# How side-chain choices shaped a minibinder against TusC

The starting design was a 92-residue minibinder that paired its first strand with an edge strand of Salmonella typhi TusC and laid its second helix against the neighbouring surface. Every structure and binding effect described here was computed, not measured.

Target sequence: MKRIAFVFSTAPHGSASGREGLDALLATSALTEALGVFFISDGVFQLLPGQKPDAVLARDYIATFKLFDLYDIDQCWICAASLRERGLENVNFVVNATPLEPVALRRELGNYDVILRF

Starting binder: QVIVDIERIGPELRRLTVVSRQIVDGEFVELTVYVYIDKERKRVTIRAENGGYESKEFRNADELHRVVNEFLMRHNIDPEEILYFVLVFILQ

Predicted structure:
């Protein structure tokens, strides 16, 4: 069974890549539990509560919450260095992502066969 | 391991950068394939760093997926079924 990693590396504002990634994650989670979700760089902003909604961003935020709970997605990581660089170390994110340092993130990504980056 | 970067390079333009990393005789071998999707002209252009090339028109996600997947498989890159879903959402 192939393990698939979804890596979100861009901010939610104005980027179609993040939405395409969340939609693909949603579709794939219905087919397999062999998934991992990673938030790095500006992708950490995808998890902030209270994001100002527009039609694209509001849908992606809500869908992320519902699917993580519904499909038991418990393999979720966030780059601790990216959080520090952005002053987000003490923010309560809406998803329970495990913080990892960059070296540990690279090691964890090595456990995946296909890595999709958005 | 296969890594796929999905980038918006224009309102109707997408680029997938597909990197395949394999161990052959104890050595890492890496091949990069660039997939350019023009949603306006409905044309996909694929270039491999080793010189492979293809440019074709497509009418829908099924045709786009077939062209991209067949090219990648010819280069021993299997992105699995997830590529289909990515391409479907790109075309929406």
């Amino acid at each position: 069974m192939k393990r698939i990693a979804f890596v979100f590396s861009t901010a939610p504002h104005g980027s179609a890549s993040g939405r395409e990634g969340l939609d693909a994650l949603l579709a794939t989670s219905a087919l397999t539990e062999a998934l991992g979700v990673f938030f790095i760089s500006d992708g950490v902003f995808q998890l902030l509560p209270g994001q100002k909604p527009d039609a694209v961003l509001a849908r992606d935020y809500i869908a992320t919450f519902k699917l993580f709970d519904l499909y038991d997605i418990d393999q979720c990581w966030i780059c601790a260095a990216s959080l520090r660089e952005r002053g987000l170390e003490n923010v309560n994110f809406v998803v329970n992502a495990t913080p990892l340092e960059p070296v540990a993130l690279r090691r964890e990504l090595g456990n995946y066969d296909v890595i999709l980056r958005f | 391991q296969v890594i796929v970067d999905i980038e918006r390079i224009g309102p109707e333009l997408r680029r997938l950068t597909v990197v395949s990393r394999q161990i052959v005789d104890g050595e890492f071998v890496e091949l990069t394939v660039y997939v350019y999707i023009d949603k306006e002209r409905k044309r996909v252009t694929i270039r491999a760093e080793n010189g492979g090339y293809e440019s074709k028109e497509f009418r829908n996600a099924d045709e786009l997926h077939r062209v991209v997947n067949e090219f990648l498989m010819r280069h021993n890159i299997d992105p699995e079924e997830i590529l289909y879903f990515v391409l479907v959402f790109i075309l929406q």

Binder Val2, Val4 and Ile6 made backbone hydrogen bonds along target Asp113, Ile115 and Arg117. On the binder helix, Ile82 sat against target Ile4, Phe6, Thr28 and Leu116, while Phe85 covered target Ala27 and Leu31. Binder Asp5, Arg14 and Glu80 formed salt bridges with target Arg117, Glu20 and Lys2, respectively.

Each trial mutated the incumbent, meaning the best binder up to that point.

## Trial 1: p.Val4Phe/p.Pro79Met

Binder Val4 rested against target Leu116, and Pro79, in a loop, only grazed target Val114. The predicted affinity was an improvement over the starting design, making this the incumbent.

Phe4 kept the strand pairing and added target Val114, while Met79 reached target Lys2 and Val114. The extra nonpolar contact may have outweighed the loss of the binder's Asp5 and Arg14 salt bridges, though neither mutation was tested alone.

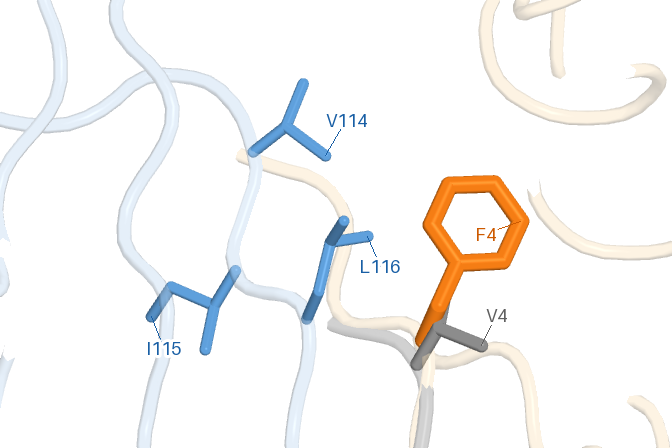
Binder p.Val4Phe is shown near target Val114, Ile115 and Leu116, with the old side chain gray, the new one orange and target residues blue. Dashes in these pictures mark polar contacts in a single prediction; the discussion ignores those that don't recur across predictions.

## Trial 2: p.Phe4Val/p.Phe89Ala

Binder Phe4 touched target Val114 and Leu116, and helical Phe89 lay across target Glu20, Gly21, Ala24 and Phe118. Computationally, the mutant bound favorably compared with the incumbent and replaced it, carrying Met79 and Ala89 forward with Val4 restored.

Val4 gave up target Val114 and Ala89 touched only target Glu20, but both salt bridges returned. Less bulk at position 89 possibly let the helix sit more comfortably, although the reversion could also have contributed.

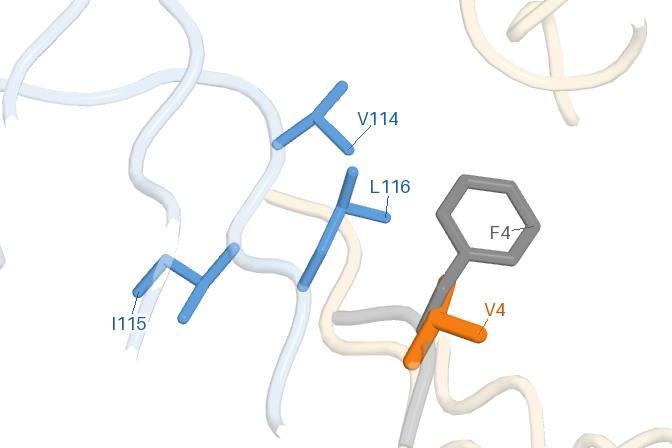
Binder p.Phe4Val is shown beside target Val114, Ile115 and Leu116.

## Trial 3: p.Arg8Phe/p.Gln92Trp

Binder Arg8 skimmed target Ser15, Ala16 and Ser17, and Gln92 hardly reached target Arg19. Were the binder to take on both aromatics, the expected result would be no change in binding, so the incumbent stayed.

Phe8 settled against target Ser15 and Ala16, while Trp92 only brushed the target. Small packing losses elsewhere may have offset any gain.

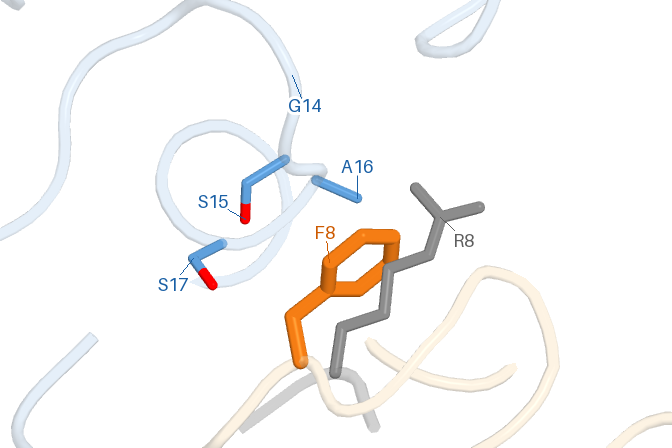
Binder p.Arg8Phe is shown with target Gly14 through Ser17.

## Trial 4: p.Gln1Met/p.Ile6Val

Binder Gln1 hydrogen-bonded to the backbone of target Leu109 and Tyr112 and touched target Ile115. Binder Ile6 contacted target Leu116 and Phe118. The short version of the prediction was likely no change, and neither mutation was kept.

Met1 retained only the contact with target Ile115. Val6 lost target Leu116 but held target Phe118 and the strand pairing, which apparently sufficed.

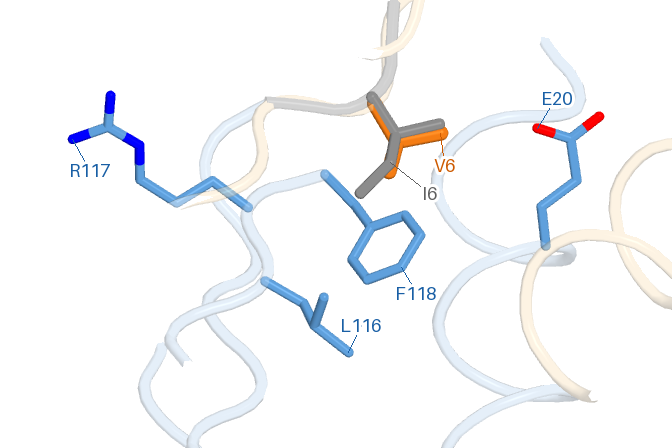
Binder p.Ile6Val is shown among target Glu20, Leu116, Arg117 and Phe118.

## Trial 5: p.Arg14Asp/p.Ala89Asn

Binder Arg14 formed a salt bridge with target Glu20, which binder Ala89 also touched. Against the target, this form was predicted to perform worse than the incumbent, and it was dropped.

Asp14 placed a negative charge beside target Glu20, and Asn89 met target Asp23 and Ala24. Repulsion was a plausible cause, but the larger residue at position 89 may have shared the blame.

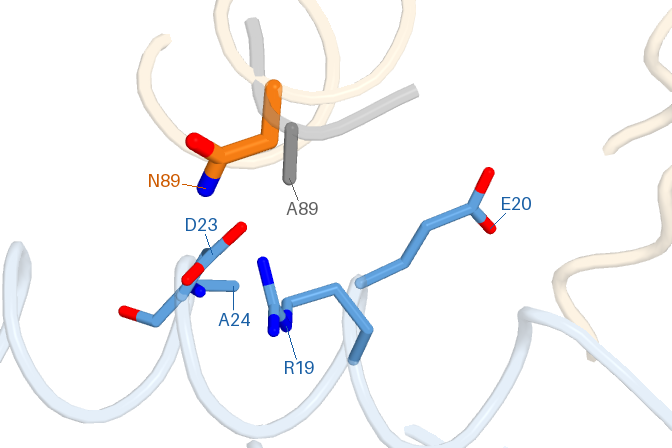
Binder p.Ala89Asn is shown facing target Arg19, Glu20, Asp23 and Ala24.

## Trial 6: p.Arg8Thr/p.Ala89Lys

Binder Arg8 lay at the fringe of target Ser15 through Ser17, and Ala89 rested on target Glu20. Predicted affinity showed a slight decline from the incumbent, which remained.

Thr8 made little contact, while Lys89 leaned on target Asp23 and Ala24 without forming a salt bridge. The lysine may have added bulk with little electrostatic return.

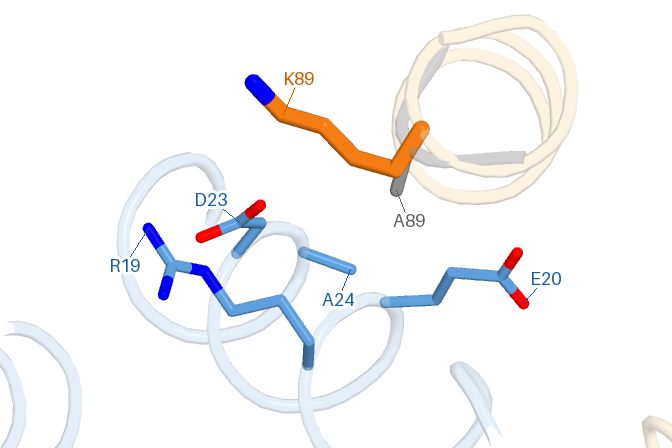
Binder p.Ala89Lys is shown near target Arg19, Glu20, Asp23 and Ala24.

## Trial 7: p.Ile6Ala/p.Ile90His

Binder Ile6 covered target Leu116 and Phe118, whereas Ile90 scarcely met target Glu20. Computationally, this binder bound unfavorably compared with the incumbent and was set aside.

Ala6 kept its backbone bond and target Phe118 but lost target Leu116, and His90 hydrogen-bonded to target Glu20. Valine had shed the same leucine contact without evident cost, so alanine perhaps left too little hydrophobic bulk, or the histidine carried its own penalty.

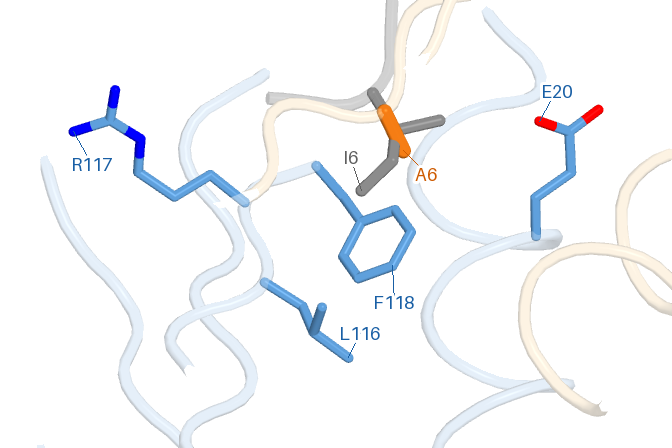
Binder p.Ile6Ala is shown with target Glu20, Leu116, Arg117 and Phe118.

## Trial 8: p.Gln1Ser/p.Val86Trp

Binder Gln1 bonded to the target backbone at Leu109 and Tyr112, and helical Val86 lightly touched target Ala24 and Leu116. Taking on these mutations meant a large predicted loss of binding, so the incumbent stood.

Ser1 lost those bonds, and Trp86 pressed against target Ala24 and Phe118 as binder Ile6, Phe85 and Ala89 lost contacts. Because Met1 had forfeited the same bonds without a net decline, crowding by tryptophan seemed the likelier explanation.

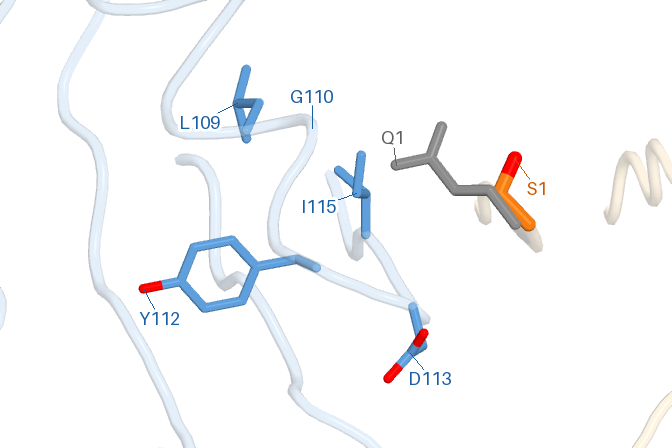
Binder p.Gln1Ser is shown beside target Leu109, Tyr112, Asp113 and Ile115.

## Trial 9: p.Val86Phe/p.Ala89Tyr

Binder Val86 sat just within reach of target Ala24 and Leu116, with Ala89 against target Glu20. In short, the prediction was far worse binding, and the pair was discarded.

Phe86 contacted target Ala24, Leu116 and Phe118, and Tyr89 met target Glu20 and Asp23. However, binder Ile6 lost its backbone bond to target Arg117, and binder Arg14 lost its salt bridge. The rings probably wedged the interface apart.

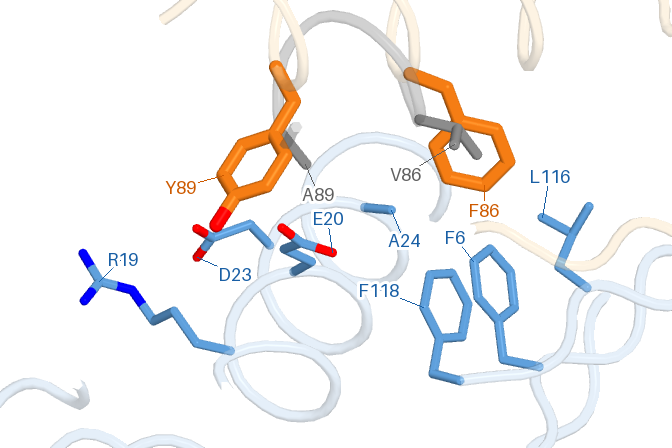
Binder p.Val86Phe/p.Ala89Tyr is shown against target Glu20, Asp23, Ala24, Leu116 and Phe118.

## Trial 10: p.Ile6Lys/p.Met79Phe

Binder Ile6 lay against target Leu116 and Phe118, while Met79 by now only grazed target Val114 and Leu116. The modelled form performed worse than the incumbent and was not retained.

Lys6 gained a hydrogen bond to target Ser17 and a salt bridge to target Glu20, but Phe79 found no lasting contact. Binder Ile82 lost target Phe6, Thr28 and Leu116, suggesting that the polar gains could not replace hydrophobic packing.

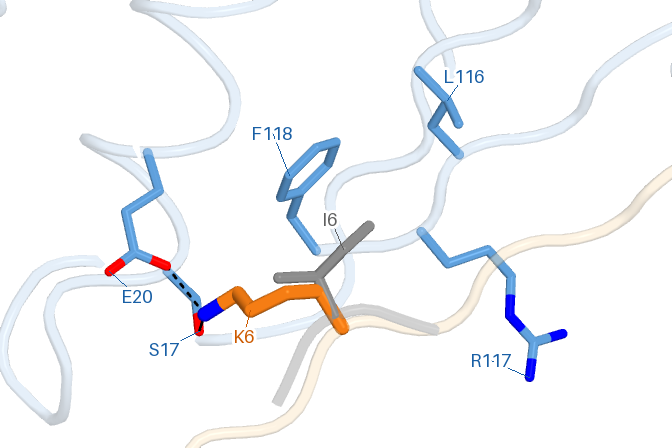
Binder p.Ile6Lys is shown among target Ser17, Glu20, Arg117 and Phe118.

## Trial 11: p.Ile6Val/p.Ala89Ser

Binder Ile6 touched target Leu116 and Phe118, and Ala89 touched target Glu20. Predicted affinity showed no real departure from the incumbent, which was kept.

Val6 again held target Phe118. Ser89 stayed against target Glu20 and added hydrogen bonds to target Arg19 and the Glu20 backbone. Serine was presumably small enough to fit, though its bonds brought no evident benefit.

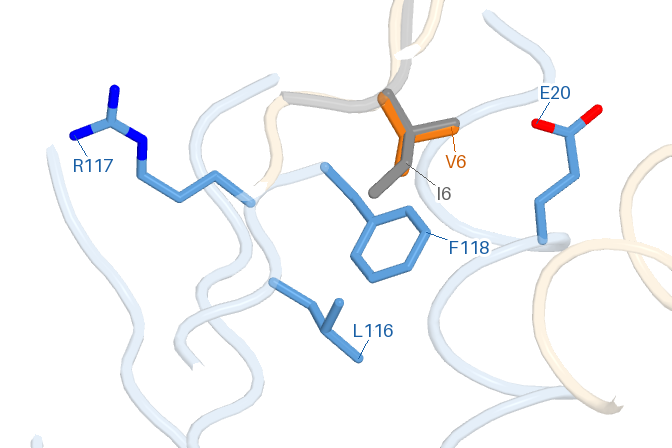
Binder p.Ile6Val is shown next to target Glu20, Leu116, Arg117 and Phe118.

## Trial 12: p.Val4Ile/p.Asp5Trp

Binder Val4 contacted target Leu116, and Asp5 paired its charge with target Arg117. Computationally, the mutant bound comparably to the incumbent and did not displace it.

The new isoleucine reproduced valine's contacts, while Trp5 lay against target Arg117. Aromatic rings often pack well with arginine, which may have compensated for the salt bridge.

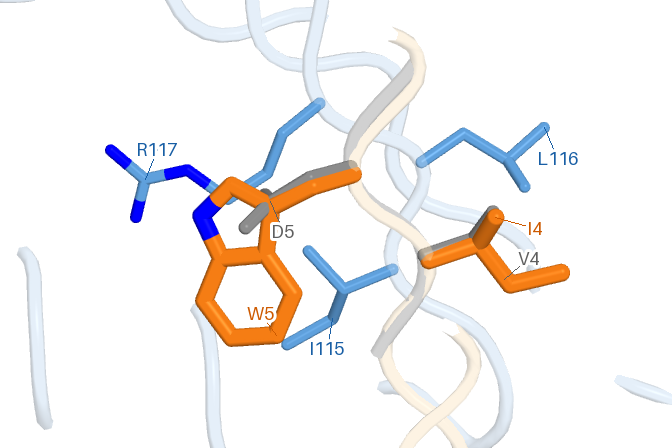
Binder p.Val4Ile/p.Asp5Trp is shown along target Ile115, Leu116 and Arg117.

## Trial 13: p.Ile6Val/p.Arg8Gln

Binder Ile6 sat on target Leu116 and Phe118, and Arg8 made only glancing contact with target Ser15 through Ser17. Taking on this pair gave a slight improvement in predicted binding, and it became the incumbent.

Val6 preserved the strand pairing, and Gln8 hydrogen-bonded to the backbone of target Ala16. Earlier pairs containing Val6 had been neutral, which hinted at a role for the new bond without isolating it.

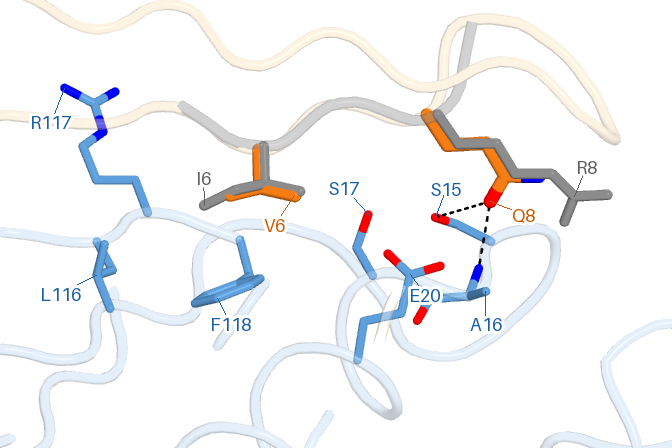
Binder p.Ile6Val/p.Arg8Gln is shown with target Ser15 through Ser17 and Leu116 through Phe118.

## Trial 14: p.Asp5Trp/p.Glu80Gln

Binder Asp5 formed a salt bridge with target Arg117, while Glu80 simply rested against target Lys2. The short version was no expected change in binding, leaving the incumbent in place.

Trp5 and Gln80 packed against those same partners, suggesting that neither negative charge was essential.

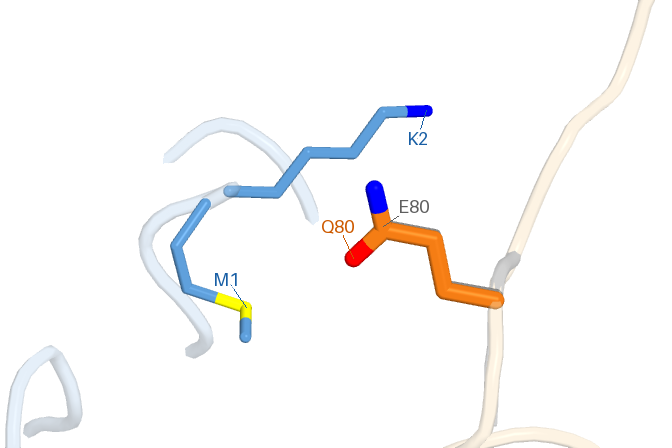
Binder p.Glu80Gln is shown beside target Met1 and Lys2.

## The resulting design and what TusC favored

The best design came from trial 13 and was predicted to bind far better than the start, from which it differed by p.Ile6Val/p.Arg8Gln/p.Pro79Met/p.Phe89Ala.

Final binder: QVIVDVEQIGPELRRLTVVSRQIVDGEFVELTVYVYIDKERKRVTIRAENGGYESKEFRNADELHRVVNEFLMRHNIDMEEILYFVLVAILQ

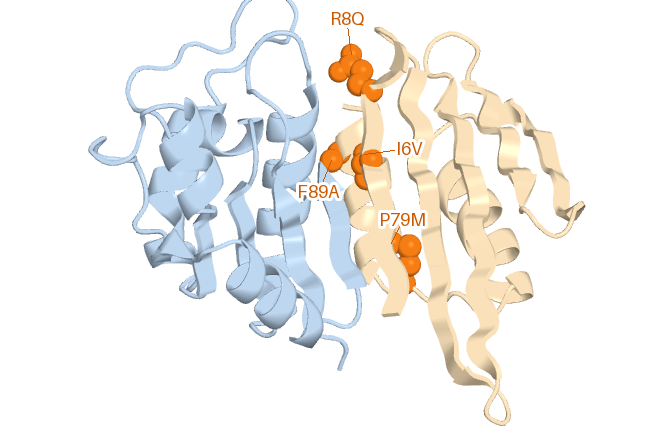
The whole final complex is shown with the target pale blue, the binder pale orange and side chains that differ from the start as orange spheres.

The predictions favored an intact strand pairing through binder positions 2, 4 and 6, with valine or isoleucine at 6, alongside hydrophobic packing from binder Ile82 and Phe85. Around that core, the preferred binder had Arg14 opposite target Glu20, Gln8 reaching the backbone of target Ala16, and Met79, whose final contacts explained little. Binder positions 5 and 80 tolerated uncharged replacements.

The predictions disfavored variants with alanine or lysine at binder position 6, aspartate at 14 and, most strongly, an aromatic ring at 86, although each came paired with another mutation. Where the binder helix approached target Glu20 and Ala24, they favored small side chains: valine at 86 and alanine or serine at 89.